# Reshaping a minibinder against gluconokinase

Our starting design is a 63-residue helical minibinder aimed at gluconokinase, the enzyme that phosphorylates gluconate. Every structure and outcome here comes from computation, so treat the effects as plausible but untested.

Target: MSAPTPVMRVVVMGVSGSGKSTVGSLLARRLGVEFIDADGLHPATNVAKMAAGTPLDDADREPWLRDVARELAAARGGAVVACSALRRRYRDTLRRGVPGLVLVHLVGTRTQLAARLGARLDHFMPASLLDTQLAALEPLQEDEAGIVLDIRQPPDALADEAARRVRVPSPEPATPLPPRCDHAQVRPAAAG

Starting binder: MKSSKEEIYEVLREAFEKMTLEEIEENLFGGKPELLVLIAEMQIDDDEFLEYAFRLYKEKKKQ

Structure prediction before any mutation:
């Protein structure tokens, strides 16, 4: 007897400006599951370091990532969480704690992300934040199952596509899609 | 007991209440935008948090 489709547990990941919370909330509604706020799970010591301006290290992040995984695993009906999850080792911690975890990576070029942040922040574009996150980002690797979505689509369309693809039990696109990036994908004028 | 998200938002609000406009601008746009870099290092889901920070800045600017 084959098992039915398992309970959906999803992390929506990406850098600032990618729309993680917006798409994640919409996805949770489409899947009929709760949306978990991972920022509410930071230990008090991590919050104290933020207040003091002290950087976190891996010893600080590891317990937090385990707590995120525990909350996802414990959600009986499934859940979606938004979490930047920019490095492979963070994703590995989440995967260890959540059997069947699905990652949805919202991808954009620097130009697209900057435009979205500027529009959202009333022309205040925090370039230093964006550059820091893009430098930290390790894209989904060839041996990582995941769904890669291009942020040129509106949030409702991204959530619709994510919902369709997370319901497929076998992650087909193991190969990273080329990013659609203004810097990397300058297209010559079409011949014709 | 407050969630850590509520405490992070409270820390930001209290910090901005104590700062001058120039100090807030240094933290958001200056050569060392340390608060925003720290947010990135904490892996905070920051769409709403960034909007909140810039809303506080705009309210302070109106004073």
């Amino acid at each position: 007897m084959s098992a039915p489709t398992p309970v959906m547990r999803v992390v929506v990941m990406g850098v600032s400006g990618s729309g993680k919370s917006t798409v994640g909330s919409l996805l949770a509604r489409r899947l009929g599951v709760e949306f978990i706020d991972a920022d509410g799970l930071h230990p008090a010591t991590n919050v104290a370091k933020m207040a003091a301006g002290t950087p976190l290290d891996d010893a600080d992040r590891e317990p937090w990532l385990r707590d995120v995984a525990r909350e996802l695993a414990a959600a009986r009906g499934g859940a979606v969480v938004a979490c930047s999850a920019l490095r492979r080792r963070y994703r590995d911690t989440l995967r260890r704690g959540v059997p069947g975890l699905v990652l949805v990576h919202l991808v954009g070029t620097r130009t697209q992300l900057a435009a979205r942040l500027g529009a959202r922040l009333d022309h205040f574009m925090p370039a230093s934040l964006l550059d820091t996150q893009l430098a930290a980002l390790e894209p989904l690797q060839e041996d990582e199952a995941g769904i890669v979505l291009d942020i040129r689509q509106p949030p409702d369309a991204l959530a619709d596509e994510a919902a369709r693809r997370v319901r497929v039990p076998s992650p087909e696109p193991a190969t990273p899609l080329p990013p659609r990036c203004d810097h990397a994908q300058v297209r010559p004028a079409a011949a014709g | 007991m407050k969630s850590s998200k509520e405490e992070i938002y409270e820390v930001l609000r209290e910090a901005f209440e104590k700062m001058t406009l120039e100090e807030i601008e240094e933290n958001l746009f200056g050569g060392k935008p340390e608060l925003l870099v720290l947010i990135a290092e904490m892996q905070i889901d920051d769409d709403e948090f960034l909007e909140y920070a810039f809303r506080l800045y705009k309210e302070k600017k109106k004073q």

The binder's first helix lies along the target's D37 to A51 stretch. The loop after its third helix reaches the target's K20, S21 and W64, and its fourth helix runs past the target's R120, L121 and F124. Each mutant is built on the incumbent, the best design so far, and compared with it.

## Does I to V at position 39, with E to Y at position 51, improve affinity?

No, predicted affinity is poorer, and the mutant has no reliable docked position. The binder's I39 has no stable target contact, but its E51 forms a salt bridge with the target's R120. Tyrosine cannot supply that charge, a plausible cost, though either substitution could be responsible.

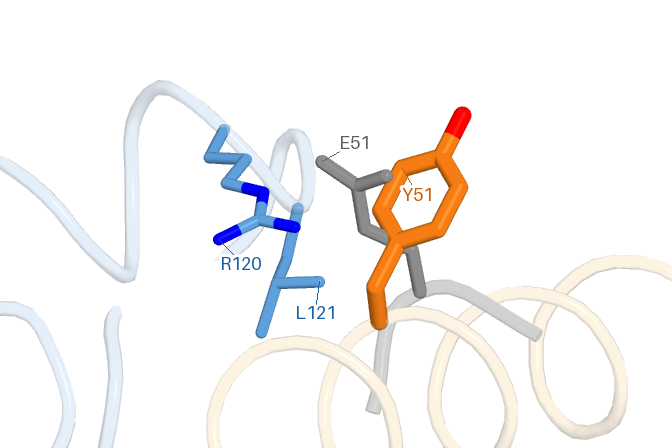
E to Y at position 51 beside the target's R120 and L121, with the old side chain gray, the new one orange and target residues blue. Here and below, any dashes link polar atoms that lie close in one sampled model; the text counts only contacts that most of the models share.

## What does I to F at position 8, with D to E at position 47, do to the interaction?

Nothing notable; the modelled interaction holds. The binder's F8 keeps the target's V47 and trades M50 for H42. The longer acid at position 47 still touches the target's R120, adding a salt bridge to it and contact with G17. The incumbent stays.

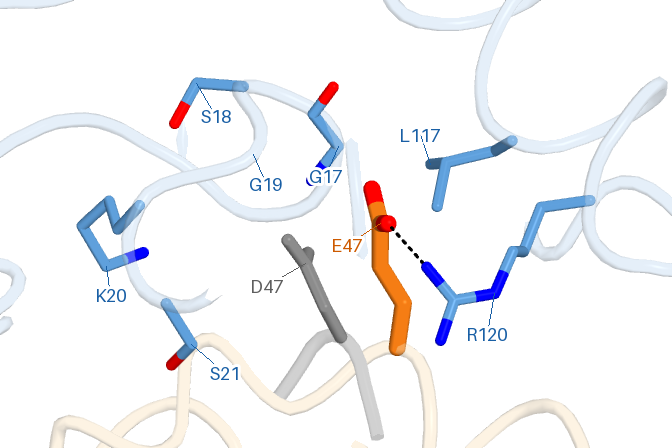
D to E at position 47 near the target's G17 and R120.

## Does I to F at position 8, with Y to M at position 57, push affinity up or down?

Down, the prediction says, with no dependable placement. F8 was tolerated in the previous mutant, so suspicion falls on the binder's position 57, where methionine removes a ring that rests against the target's F124. That substitution is never tested alone.

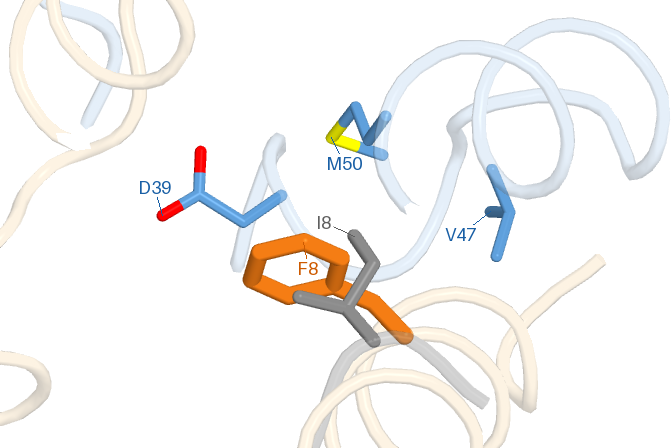
I to F at position 8 near the target's D39, V47 and M50.

## Does F to L at position 29, with A to R at position 40, give better affinity than the incumbent has?

No, computed affinity is poorer, and the docking becomes uncertain. In the incumbent, F29 meets the target's F124 and little A40 sits against the target's Q133. Leucine may offer too little surface, or arginine may need too much room.

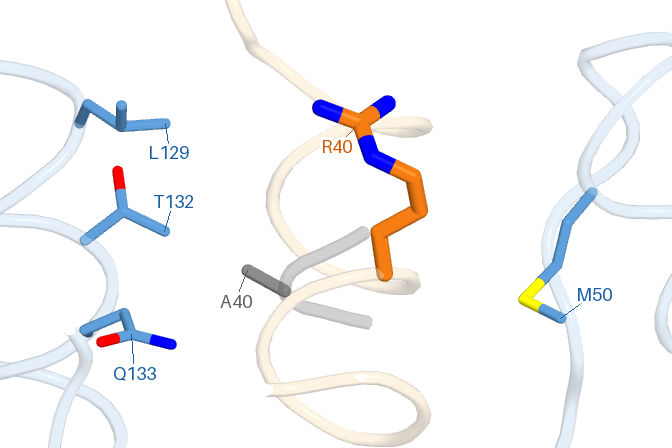
A to R at position 40 near the target's L129, T132 and Q133.

## How does K to E at position 5, with L to N at position 36, affect the interaction?

It loosens the predicted interaction, leaving no trustworthy arrangement. The binder's K5 pairs with the target's D37 and lies beside D39, so glutamate would face like charges. Asparagine, meanwhile, puts a polar group where the binder's L36 covers the target's nonpolar P126 and L129. Both look unsuitable.

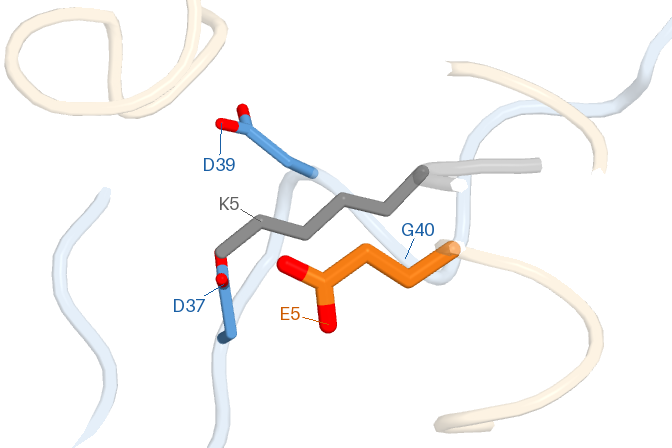
K to E at position 5 beside the target's D37, D39 and G40.

## Which way does E to M at position 41 move affinity?

Neither way, the prediction suggests. The binder's E41 only grazes the target's P55, L56 and R61, and methionine finds no lasting contact. This side chain seems to contribute little, and the incumbent stays.

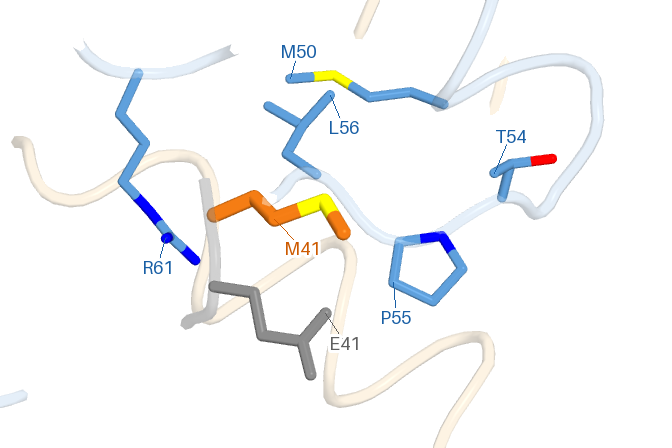
E to M at position 41 near the target's P55, L56 and R61.

## Does V to H at position 37, with F to M at position 54, improve affinity?

Yes, predicted affinity is better, and both substitutions carry forward. The binder's V37 had no consistent partner, whereas histidine hydrogen-bonds to the target's S128 and lies against L129 and T132. At position 54, methionine keeps the target's L121 but lets go of F124. The binder's L38 also gains the target's T54 and P55. Histidine's reach is an appealing explanation, but the credit belongs to the pair.

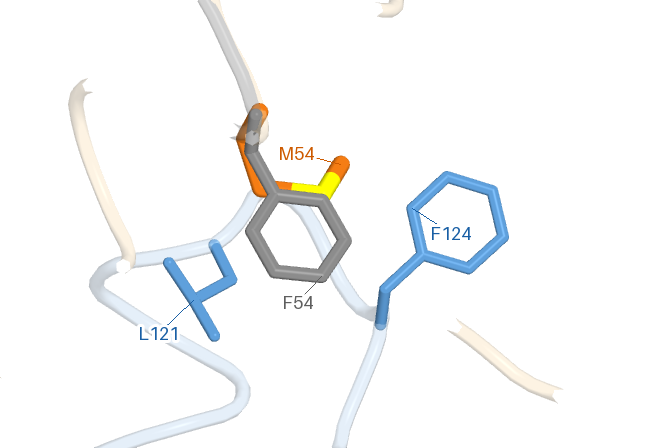
F to M at position 54 beside the target's L121 and F124.

## What does D to Y at position 46, with L to F at position 50, do to the interaction?

It loosens the modelled interaction severely, and no convincing complex emerges. In the starting design, the binder's D46 hydrogen-bonds to the target's S16 and pairs with K20, while its L50 nestles against the target's L121 and L129. Two bulky rings probably crowd this site, and tyrosine also removes the charge.

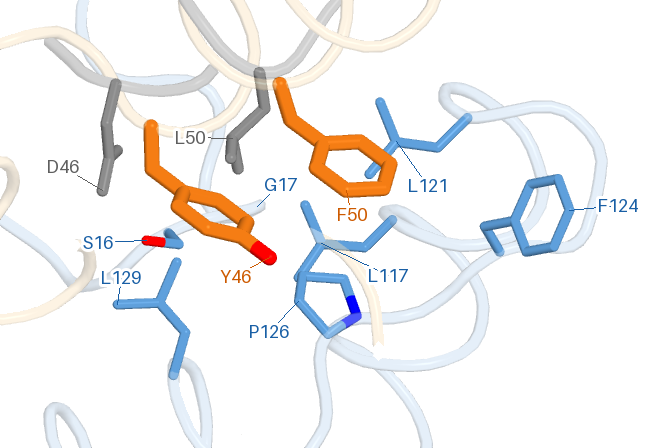
D to Y at position 46 and L to F at position 50, laid onto the earlier design's pose near the target's S16, L121 and L129.

## Does E to L at position 7, with N to E at position 27, push affinity up or down?

Up, by prediction, and this mutant becomes the incumbent. Direct contacts don't explain why: position 7 only brushes the target's V47 before and after, and position 27 has no regular partner. Elsewhere, the binder's L28 and L50 gain the target's F124, while its Q43 loses hydrogen bonds to the target's backbone from S84 to L86. The binder may be settling differently.

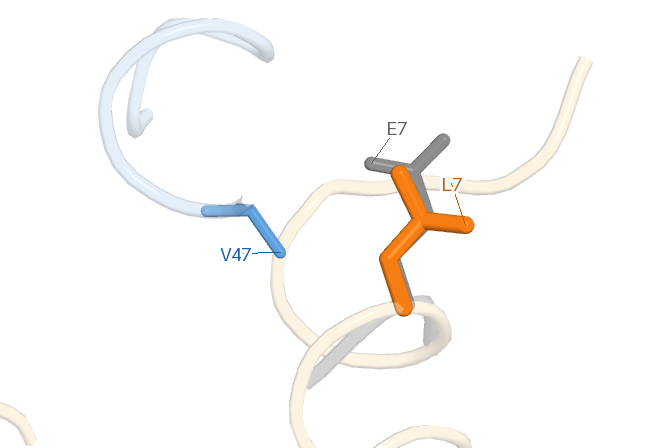
E to L at position 7 beside the target's V47.

## Does S to T at position 3, with K to L at position 5, give better affinity than the incumbent has?

No, expected affinity is poorer. Position 3 loses only a glancing touch with the target's G40. Leucine at position 5 still meets the target's D39 but loses lysine's backbone hydrogen bond there and its salt bridge to D37. The binder's S4 sheds hydrogen bonds too. A nonpolar side chain likely suits this acidic patch poorly.

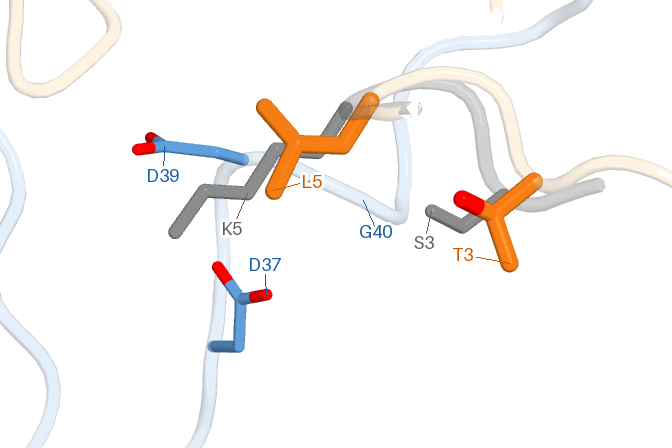
K to L at position 5 and S to T at position 3 near the target's D37, D39 and G40.

## How does H to Q at position 37, with E to P at position 51, affect the interaction?

It loosens the computed interaction. Glutamine keeps the target's T132 but drops L129. Proline keeps the target's L121, gives up the salt bridge to R120 and may distort the binder's fourth helix. Both mutants that replace E51 fare worse, though neither isolates it.

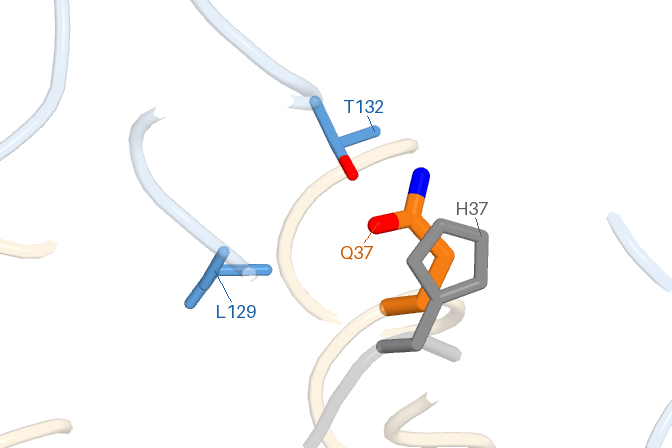
H to Q at position 37 beside the target's L129 and T132.

## Which way does L to Q at position 38, with I to Y at position 44, move affinity?

Sharply down, in the prediction. Glutamine hydrogen-bonds to the backbone of the target's G53 but gives up leucine's packing against G53 and T54. Tyrosine keeps the target's D39 and adds H42, while the binder's neighboring D45 loses a backbone hydrogen bond to that D39. The new contacts apparently cannot make up for a disturbed fit.

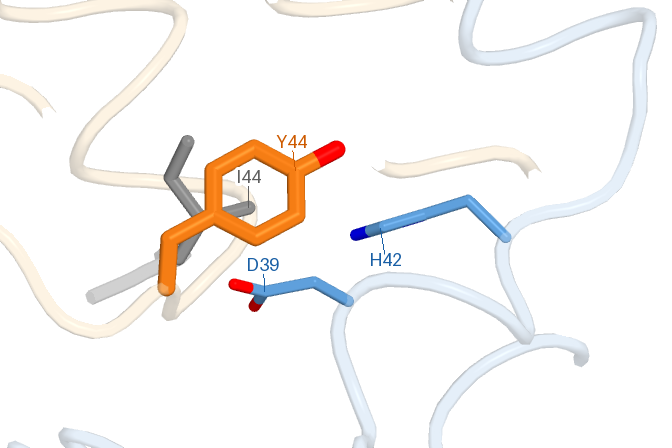
I to Y at position 44 beside the target's D39 and H42.

## Does M to F at position 42, with M to Y at position 54, improve affinity?

No, modelled affinity is poorer. Phenylalanine keeps most of methionine's partners, including the target's H42, M50 and L56, but loses V47. Tyrosine touches the target's F124, as methionine does in the incumbent, while the binder's L50 loses that contact. Flexible methionines may fit these surfaces better than rigid rings.

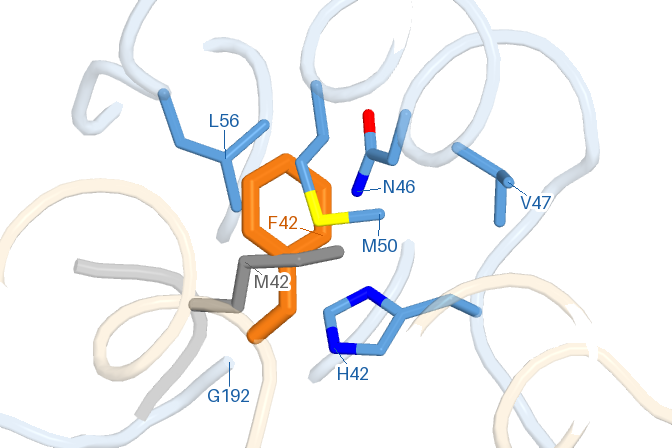
M to F at position 42 among the target's H42, N46, V47, M50 and L56.

## What does K to L at position 5, with D to A at position 47, do to the interaction?

It loosens the predicted interaction. Leucine again forfeits the salt bridge to the target's D37. Alanine still touches the target's R120, but lacks the carboxylate with which the binder's D47 pairs with that arginine and hydrogen-bonds to the target's G17 backbone. Either loss could matter.

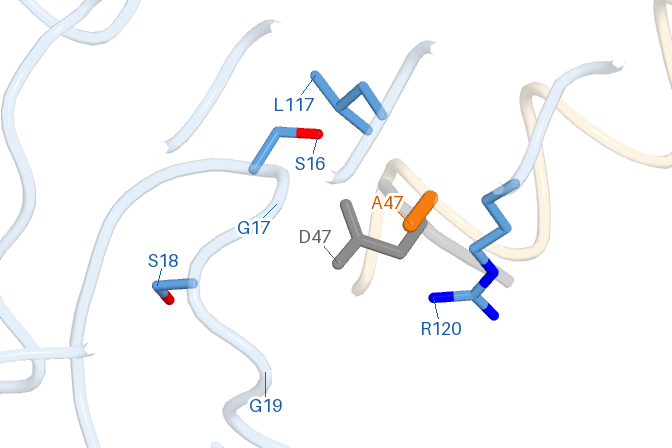
D to A at position 47 near the target's G17 and R120.

## Does F to Y at position 49 push affinity up or down?

Up, as computed, and tyrosine carries forward. The binder's F49 had no persistent target contact, and Y49 merely skims the target's L129. The added hydroxyl is the only change, but so faint a contact does not explain the gain.

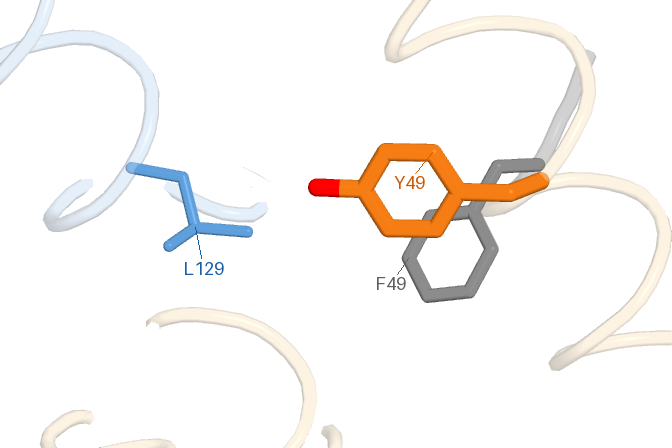
F to Y at position 49 near the target's L129.

## Does G to E at position 31, with E to G at position 41, give better affinity than the incumbent has?

Yes, predicted affinity is better, and both are kept. Position 31 stays at the fringe of the target's S128. By now the binder's E41 touches the target's P55 and pairs with R61; glycine loses both but keeps the backbone hydrogen bond to R61. The binder's K5 gains a salt bridge to the target's D39 and its F29 gains the target's H123 and M125, although its S4 loses hydrogen bonds. The benefit may come from repositioning.

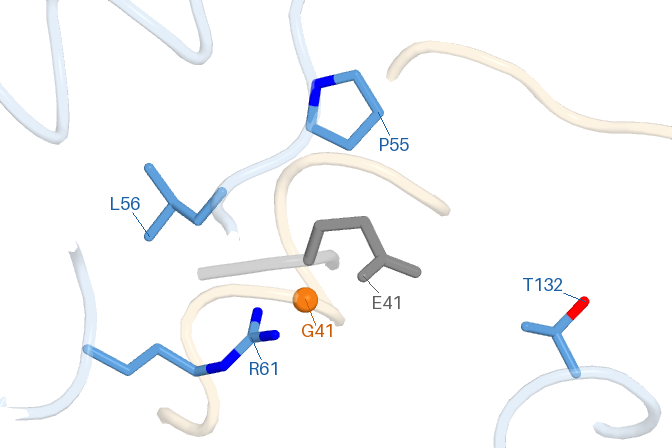
E to G at position 41 near the target's P55, L56 and R61.

## What the target wants from a binder

That last mutant is the overall best, predicted to bind far better than the start, with a confidently modelled interface. It carries L7, E27, E31, H37, G41, Y49 and M54.

Final binder: MKSSKELIYEVLREAFEKMTLEEIEEELFGEKPELLHLIAGMQIDDDEYLEYAMRLYKEKKKQ

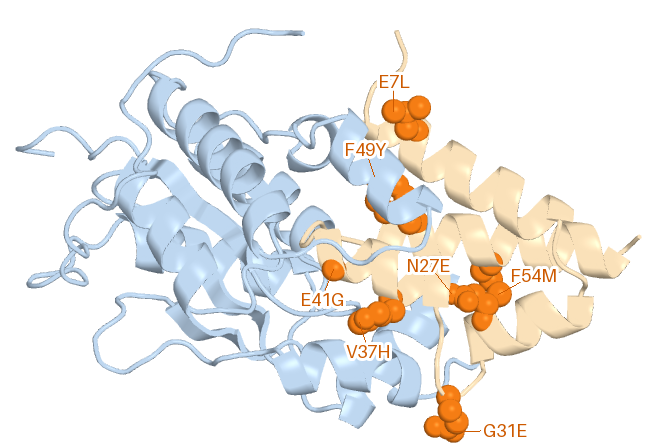
The final complex, with the target pale blue, the binder pale orange and side chains that differ from the start as orange spheres.

Most substitutions came in pairs, so individual preferences are inferences. The predictions favor complementary charges: lysine at binder position 5 for the target's D37 and D39, aspartates at 45 and 46 for its K20, S21 and S16, and acids at 47 and 51 for its R120. The binder's Q43 hydrogen-bonds to the target's backbone from S84 to L86, with I44 beside it against the target's W64.

They also favor nonpolar packing: the binder's I8, L38 and M42 around the target's M50, its L50 and M54 against the target's L121, and its F29 on the target's H123 to P126 loop. Histidine suits binder position 37, by the target's T132, and tyrosine suits 49, where it hydrogen-bonds to the target's D39 in the final model. Position 41 appears to need only its backbone.

On these predictions, avoid removing the charges at binder positions 5, 46, 47 and 51, putting polar groups at 36 or 38, or adding bulk at 40, 42, 44, 46 and 50.